Researcher: How can a small helical binder grip a site where greasy side chains lie among charges, serines and exposed backbone? The target is a DUF4902 domain-containing protein from Gammaproteobacteria.

Target: MMNTLLQAVALLLPMKIERVFWDGNTLMLFSAGWSFRTESAWRVSKGGELLFACWDGDALDHVSELLGLSIVDVGWLIDAQPIDPFFKLSDGRVLNAFCSSSTEPWLMEFSDGAVYLGNT

Starting minibinder: SSYKLLSKKETKEYVEKHPDEVQELLDKALEYAKDIEDVDKKLGAMAIFVRAEVAKNGLSDDLRQAVINVIAYIDFSQ

Computed backbone of the complex, before any changes:
């Protein structure tokens, strides 16, 4: 029986973001033990206030600010609906991905070969 | 290619071409989530509503993507 995404993540928290990538379409966050990517809409907020989002002209500069922070909690925007993840960061920022892409809403991979896919 | 993600430009173009359809679905999502105070939960509930409404009524996938993209930009902190 394979672990759920949240069970797999719990074994690794806190998860340091060691590399980031953003090309205007795909966001990627990486470490040696895990990776996350999404082609869907995403946003970063703090205290309920929007800080930046995927199509801001300066989004790459802001994504680069995430480098070196740790993901300290992962969950779903609606607990009973494992669709739209949140990633709480060590500085209090929250990254949300909204499954909007029809082909690759999000994907998370772990070094043991486990792969978790978003669904719309 | 079989892959399609609506860019910011494509989302804006869709909204400009279909303003009533986008606004109607967005208004329904806002009404659905009106009593949710936590912003992240509110946005999540809105996205879930949009997916369900599109599926129920056989609406286009482009509409689903466009409205969820708009939801991702909502700033309720004002």
């Amino acid at each position: 029986m394979m672990n759920t995404l949240l069970q797999a993540v719990a074994l690794l928290l806190p998860m340091k973001i060691e590399r980031v990538f953003w090309d205007g379409n795909t966001l990627m966050l990486f470490s040696a033990g895990w990776s996350f990517r999404t082609e869907s809409a995403w946003r970063v907020s703090k205290g309920g206030e929007l800080l930046f989002a995927c199509w801001d002209g300066d989004a790459l500069d802001h994504v680069s600010e995430l480098l070196g922070l740790s993901i300290v909690d992962v969950g779903w925007l609606i607990d009973a609906q494992p669709i739209d993840p949140f990633f709480k960061l060590s500085d209090g920022r929250v990254l949300n991905a909204f499954c909007s892409s029809s082909t690759e809403p999000w994907l998370m991979e772990f070094s043991d070969g486990a792969v978790y896919l978003g669904n719309t | 290619s079989s892959y399609k993600l609506l860019s910011k430009k494509e989302t804006k173009e869709y909204v400009e071409k279909h303003p009533d359809e986008v606004q109607e679905l967005l208004d329904k999502a806002l009404e659905y989530a009106k009593d949710i105070e936590d912003v992240d939960k509110k946005l999540g509930a809105m996205a879930i509503f949009v997916r369900a409404e599109v599926a129920k009524n056989g609406l286009s996938d482009d509409l689903r993507q466009a409205v969820i993209n708009v939801i991702a930009y909502i700033d309720f902190s004002q």

Modeller: It has to cover the greasy parts while giving buried polar groups a partner. Every structure and outcome here is computed, not measured.

Researcher: Take D75W. The binder's D75, in a loop, rests against target L50.

Modeller: Predicted binding is reduced. Tryptophan finds no lasting contact, so its bulk apparently buys nothing. The starting sequence remains the working design.

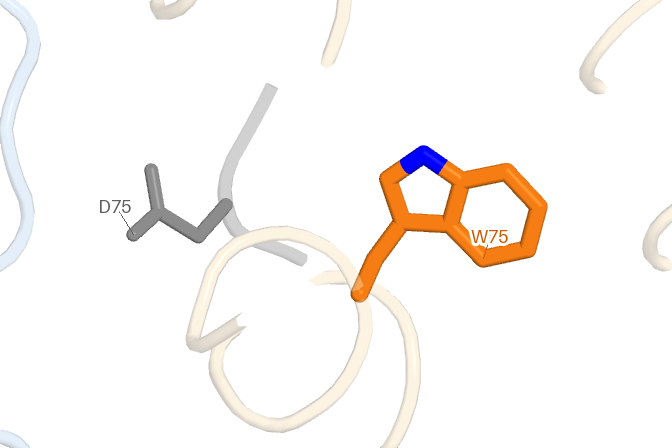
D75W, with no target residue near enough to draw; close-ups show old side chains gray, new ones orange and target residues blue. Each close-up shows one of several predicted models, with close polar atoms joined by dashes; a bond that most other predictions lack is treated as absent in the text.

Researcher: And A72L, in helix 4? The alanine touches target F98, and its backbone hydrogen-bonds to target R43.

Modeller: Predicted affinity is much lower. Leucine keeps both and adds target A41, but binder R64 and N69 lose hydrogen bonds. It probably wedges the helix out of place.

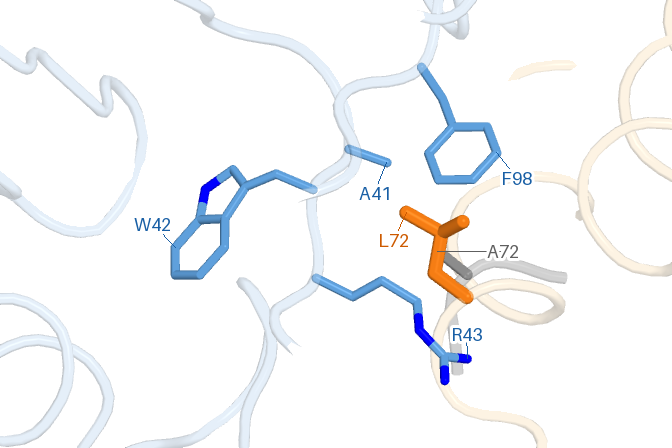
A72L with target A41, R43 and F98.

Researcher: What about L5K+I48Y? Loop residue L5 grazes target N25, E39 and S40; I48, in helix 3, lies against target I78 and Q81.

Modeller: Predicted binding is improved, and both edits are kept. K5 hydrogen-bonds to target N25 and the E39 backbone, while Y48 retains isoleucine's partners. Lysine plausibly suits that polar patch, though either edit could be responsible.

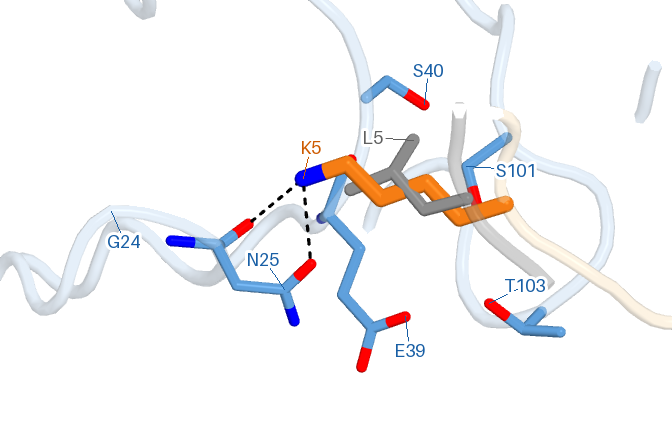
L5K with target N25, E39 and S101.

Researcher: K4L+A45L? K4 makes a backbone-to-backbone hydrogen bond with target S102, and A45 brushes target I78.

Modeller: This mutant is predicted to bind more weakly. Both leucines make only glancing contact, and the S102 bond disappears, so the added grease seems wasted.

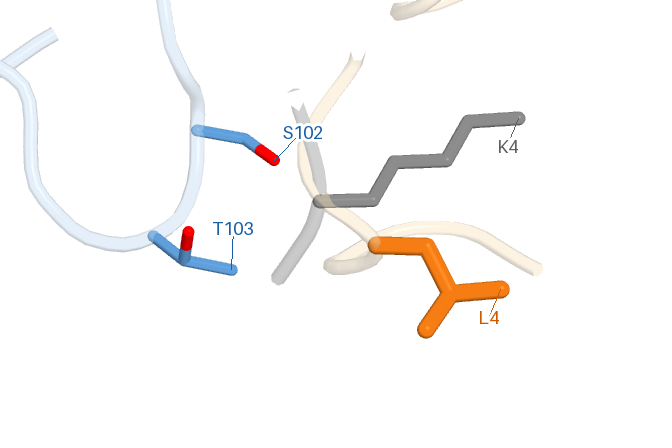
K4L with target S102 and T103.

Researcher: K4H+R51L? Besides K4, this changes R51 in helix 3, which salt-bridges target D84 and hydrogen-bonds to the target's C99 backbone.

Modeller: Predicted binding is sharply reduced. H4 has no stable contact, and leucine's hydrocarbon side chain can make neither of arginine's bonds. Both losses may contribute.

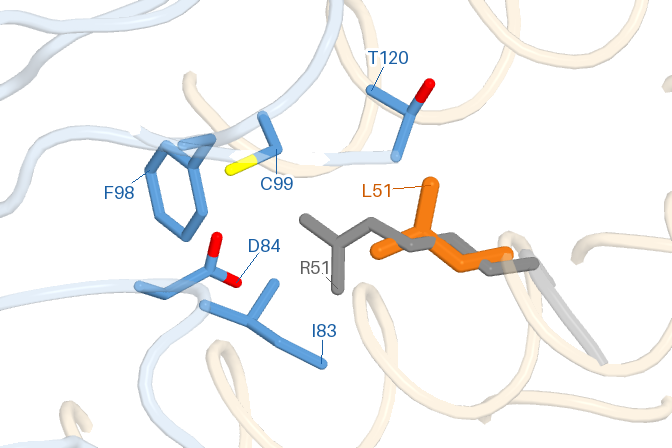
R51L with target I83, D84 and C99.

Researcher: Y3R+K5R? Y3 now skims target S102 and T103, while K5 bonds to target N25 and E39 and touches S101.

Modeller: Predicted affinity is lower. R3 stays peripheral. R5 keeps some of lysine's bonds but leaves target S101, and binder K4 loses its backbone bond. Equal charge apparently doesn't ensure equal fit.

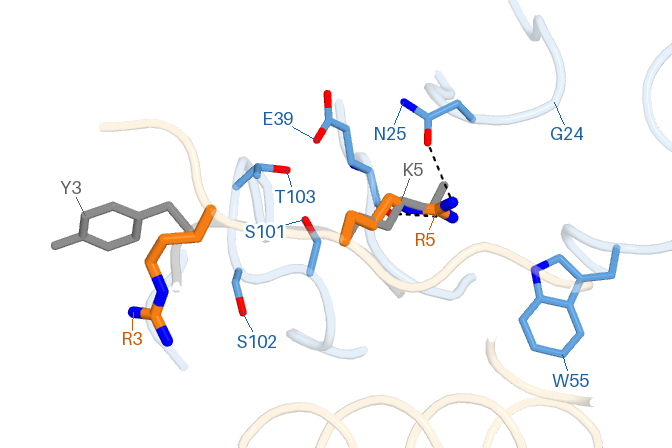
Y3R+K5R with target N25, E39, S102 and T103.

Researcher: V39K+I71L? V39 sits against target G48, and I71 lightly touches target R43.

Modeller: The pair is predicted to bind far more weakly. K39 still meets G48, and L71 gains a backbone bond to R43. Binder K4 and D40 lose hydrogen bonds, but the contacts don't really explain so large a drop.

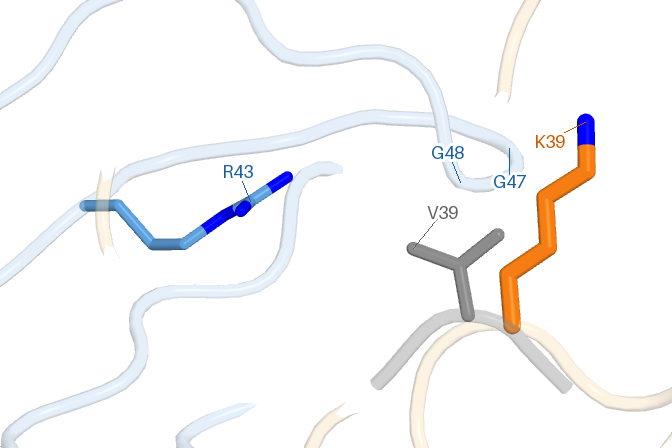
V39K with target R43, G47 and G48.

Researcher: N69H, in helix 4? The asparagine leans on target W55 and hydrogen-bonds to target S100.

Modeller: Predicted affinity is higher, so H69 joins the working design. It gives up that bond but contacts target A41 as well as W55; its flat ring probably fills the space better. Binder K5 also shifts, salt-bridging target E39 and bonding to the target's T103 and E104 backbone.

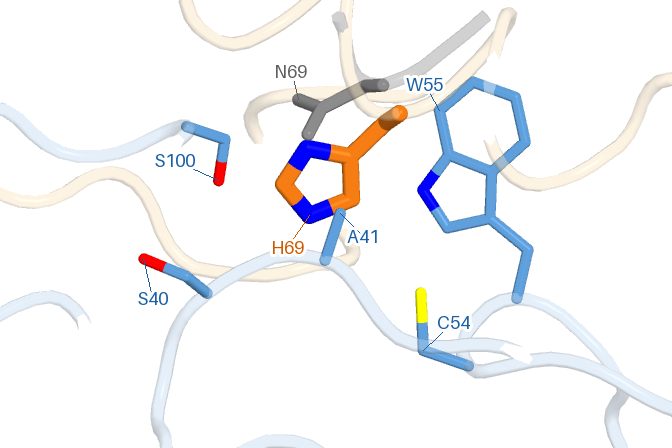
N69H with target A41, W55 and S100.

Researcher: R51V alone? Arginine still links target D84 and C99.

Modeller: Predicted binding is reduced. Valine only grazes C99, and binder K5 loses its new bonds. A short, nonpolar side chain seems unable to bridge this gap.

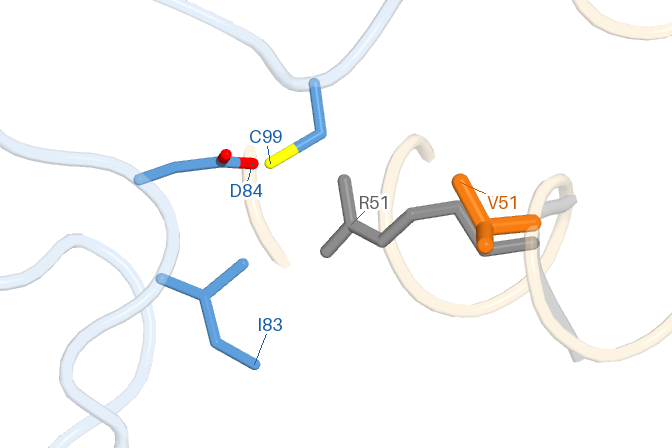
R51V with target I83, D84 and C99.

Researcher: G44E+H69N? G44, in helix 3, just brushes target L77, I78 and D84; H69 covers target A41 and W55.

Modeller: Predicted affinity is much lower. E44 adds packing and a bond to the target's L77 backbone, but puts negative charge beside D84. That likely repulsion comes on top of undoing the helpful histidine, as N69 loses A41.

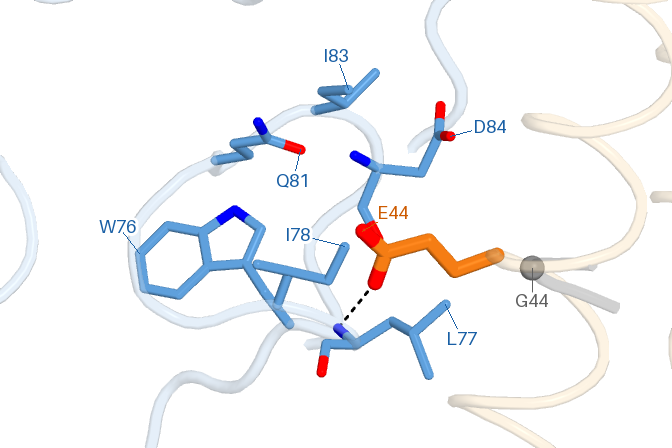
G44E with target W76, L77 and D84.

Researcher: L43I+R51Y? L43 nestles against target R43 and F98, and R51 holds D84 and C99.

Modeller: Predicted binding is essentially unchanged, and neither edit is kept. I43 preserves leucine's contacts. Y51 hydrogen-bonds to both of arginine's partners and lies against target I83 and T120. Compared with valine and leucine, this suggests that reach and hydrogen bonding matter more than charge.

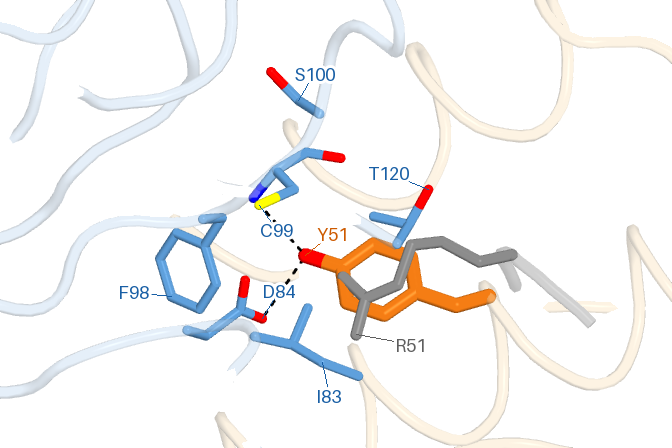
R51Y with target I83, D84, C99 and T120.

Researcher: D61Y+A72W? D61 hydrogen-bonds to target S102, and A72 sits by target R43 and F98.

Modeller: This mutant is predicted to bind much more weakly. Y61 loses the bond. W72 touches more of the target, including W42, W55 and L77, but may crowd the interface as leucine seemed to.

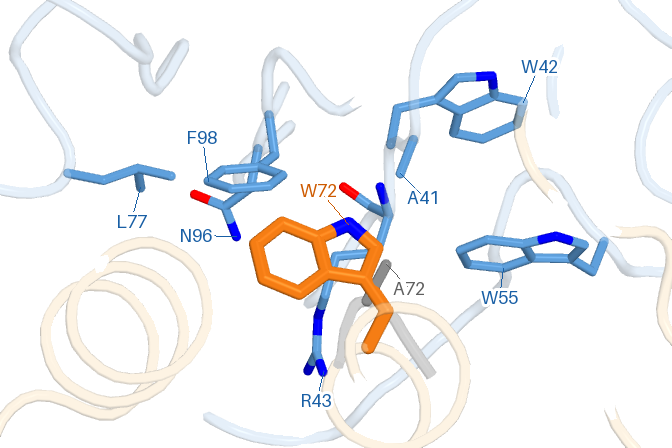
A72W with target W42, R43, W55, L77 and F98.

Researcher: K41Q? The lysine now makes only slight contact with target L77.

Modeller: Predicted affinity is about the same. Glutamine is equally marginal, so the charge seems dispensable. The working design keeps K41.

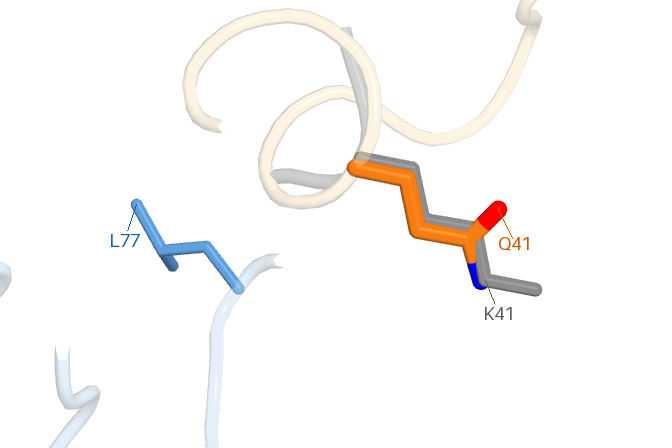
K41Q with target L77.

Researcher: K8M+Y73Q? K8, in helix 1, lies against target W22, C54 and W55 amid several backbone hydrogen bonds. Y73, in helix 4, covers target A53, W55 and D56, bonding to D56.

Modeller: Predicted binding is improved, and both carry forward. M8 fits against target W22, S40, C54 and W55, while Q73 retains only W55. Methionine may suit those tryptophans by packing without burying a charge, though the edits' effects can't be separated.

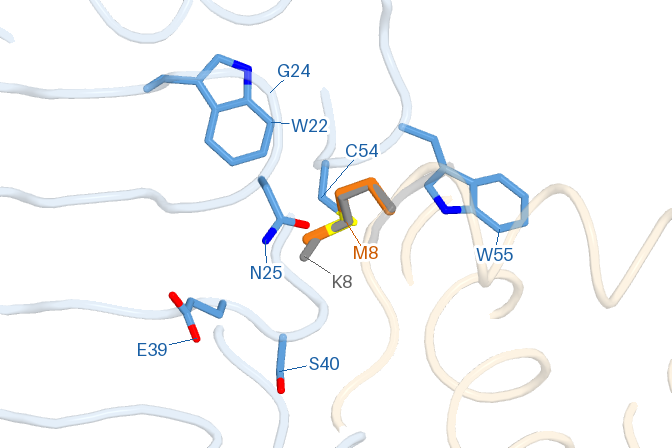
K8M with target W22, S40, C54 and W55.

Researcher: A47R+D75A? A47 skims target D84 and F98. D75 touches target L50 and now hydrogen-bonds to its backbone.

Modeller: Predicted affinity is lower, although R47 salt-bridges D84. A75 still touches L50 but loses the bond, and binder Y48 leaves target I78. Those losses may outweigh the new charge pair.

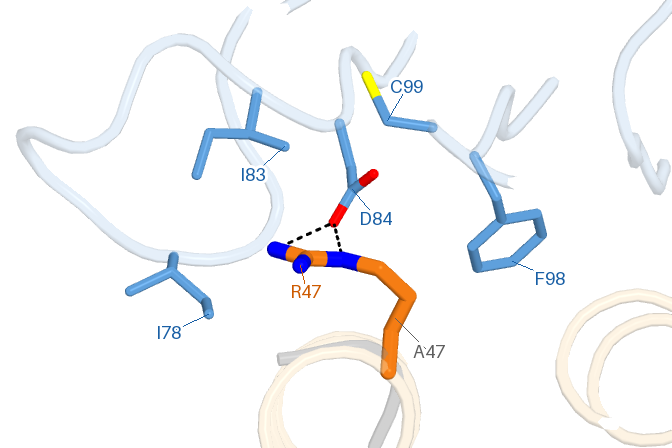
A47R with target I83, D84 and F98.

Researcher: D40L+A72Q? D40 now rests on target L77, and A72 still meets target R43 and F98.

Modeller: Predicted binding is greatly reduced, with no reliable placement of the binder, so new contacts can't be read. Crowding at binder position 72 would fit the earlier mutants, but D40L could also contribute.

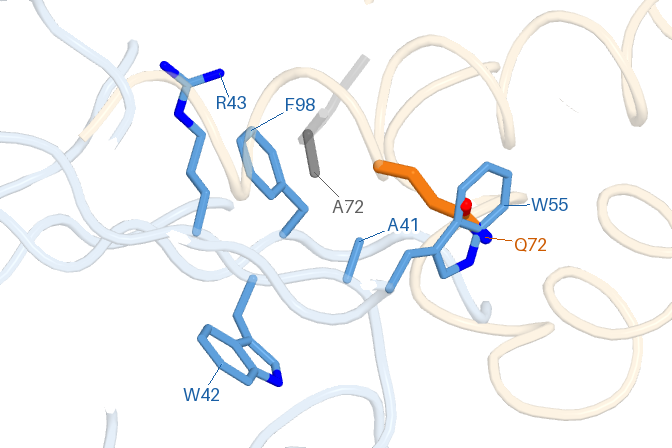
A72Q, overlaid on the working design's pose, with target A41, R43 and F98.

Researcher: D61N? At this stage the aspartate only brushes target S102.

Modeller: Predicted binding is effectively unchanged. Asparagine is similar in size and makes the same light contact, so charge seems unimportant here. D61 stays.

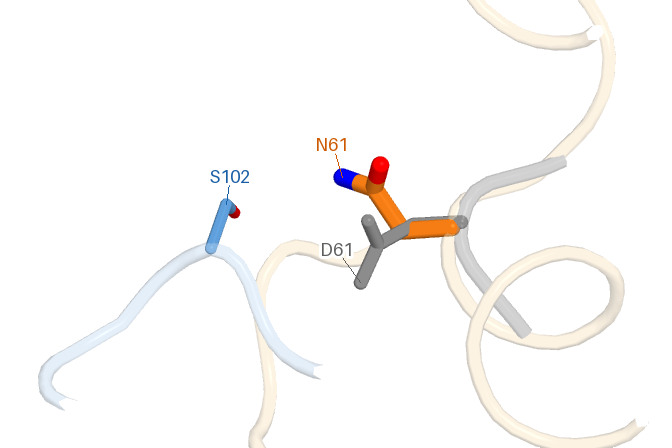
D61N with target S102.

Researcher: Which design is best overall?

Modeller: The one carrying L5K+K8M+I48Y+N69H+Y73Q. It is predicted to bind far more tightly than the start, with a confidently modelled interface.

Its sequence: SSYKKLSMKETKEYVEKHPDEVQELLDKALEYAKDIEDVDKKLGAMAYFVRAEVAKNGLSDDLRQAVIHVIAQIDFSQ

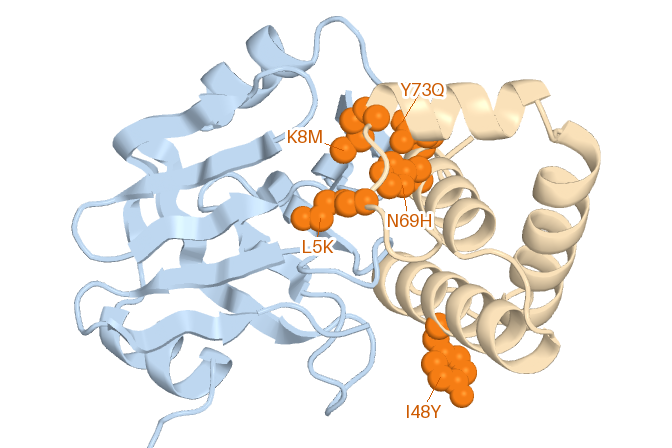
The final complex, with the target pale blue, the binder pale orange and side chains that differ from the start as orange spheres.

Researcher: So what does this target want from a binder?

Modeller: The predictions favor surrounding target W55 with binder M8, T11, K12, V15, H69, V70 and Q73. Histidine beats asparagine at 69, and uncharged methionine appears to suit 8. Binder L43, I68 and A72 cover target F98, while Y48 meets target I78.

Among the binder's polar contacts, they favor lysine at 5 beside target E39, and a long hydrogen-bonding side chain at 51, arginine or possibly tyrosine, reaching target D84 and C99. R64 bonds to the target's C99 and S100 backbone, D75 to that of L50, and the backbones of A72 and I74 hold target R43. Binder positions 41 and 61 tolerate the mild polar swaps tried.

The predictions argue against enlarging A72, putting a purely nonpolar side chain at 51 or tryptophan at 75, and probably against placing an acid beside target D84. Extra contacts seem to help only when the existing fit survives.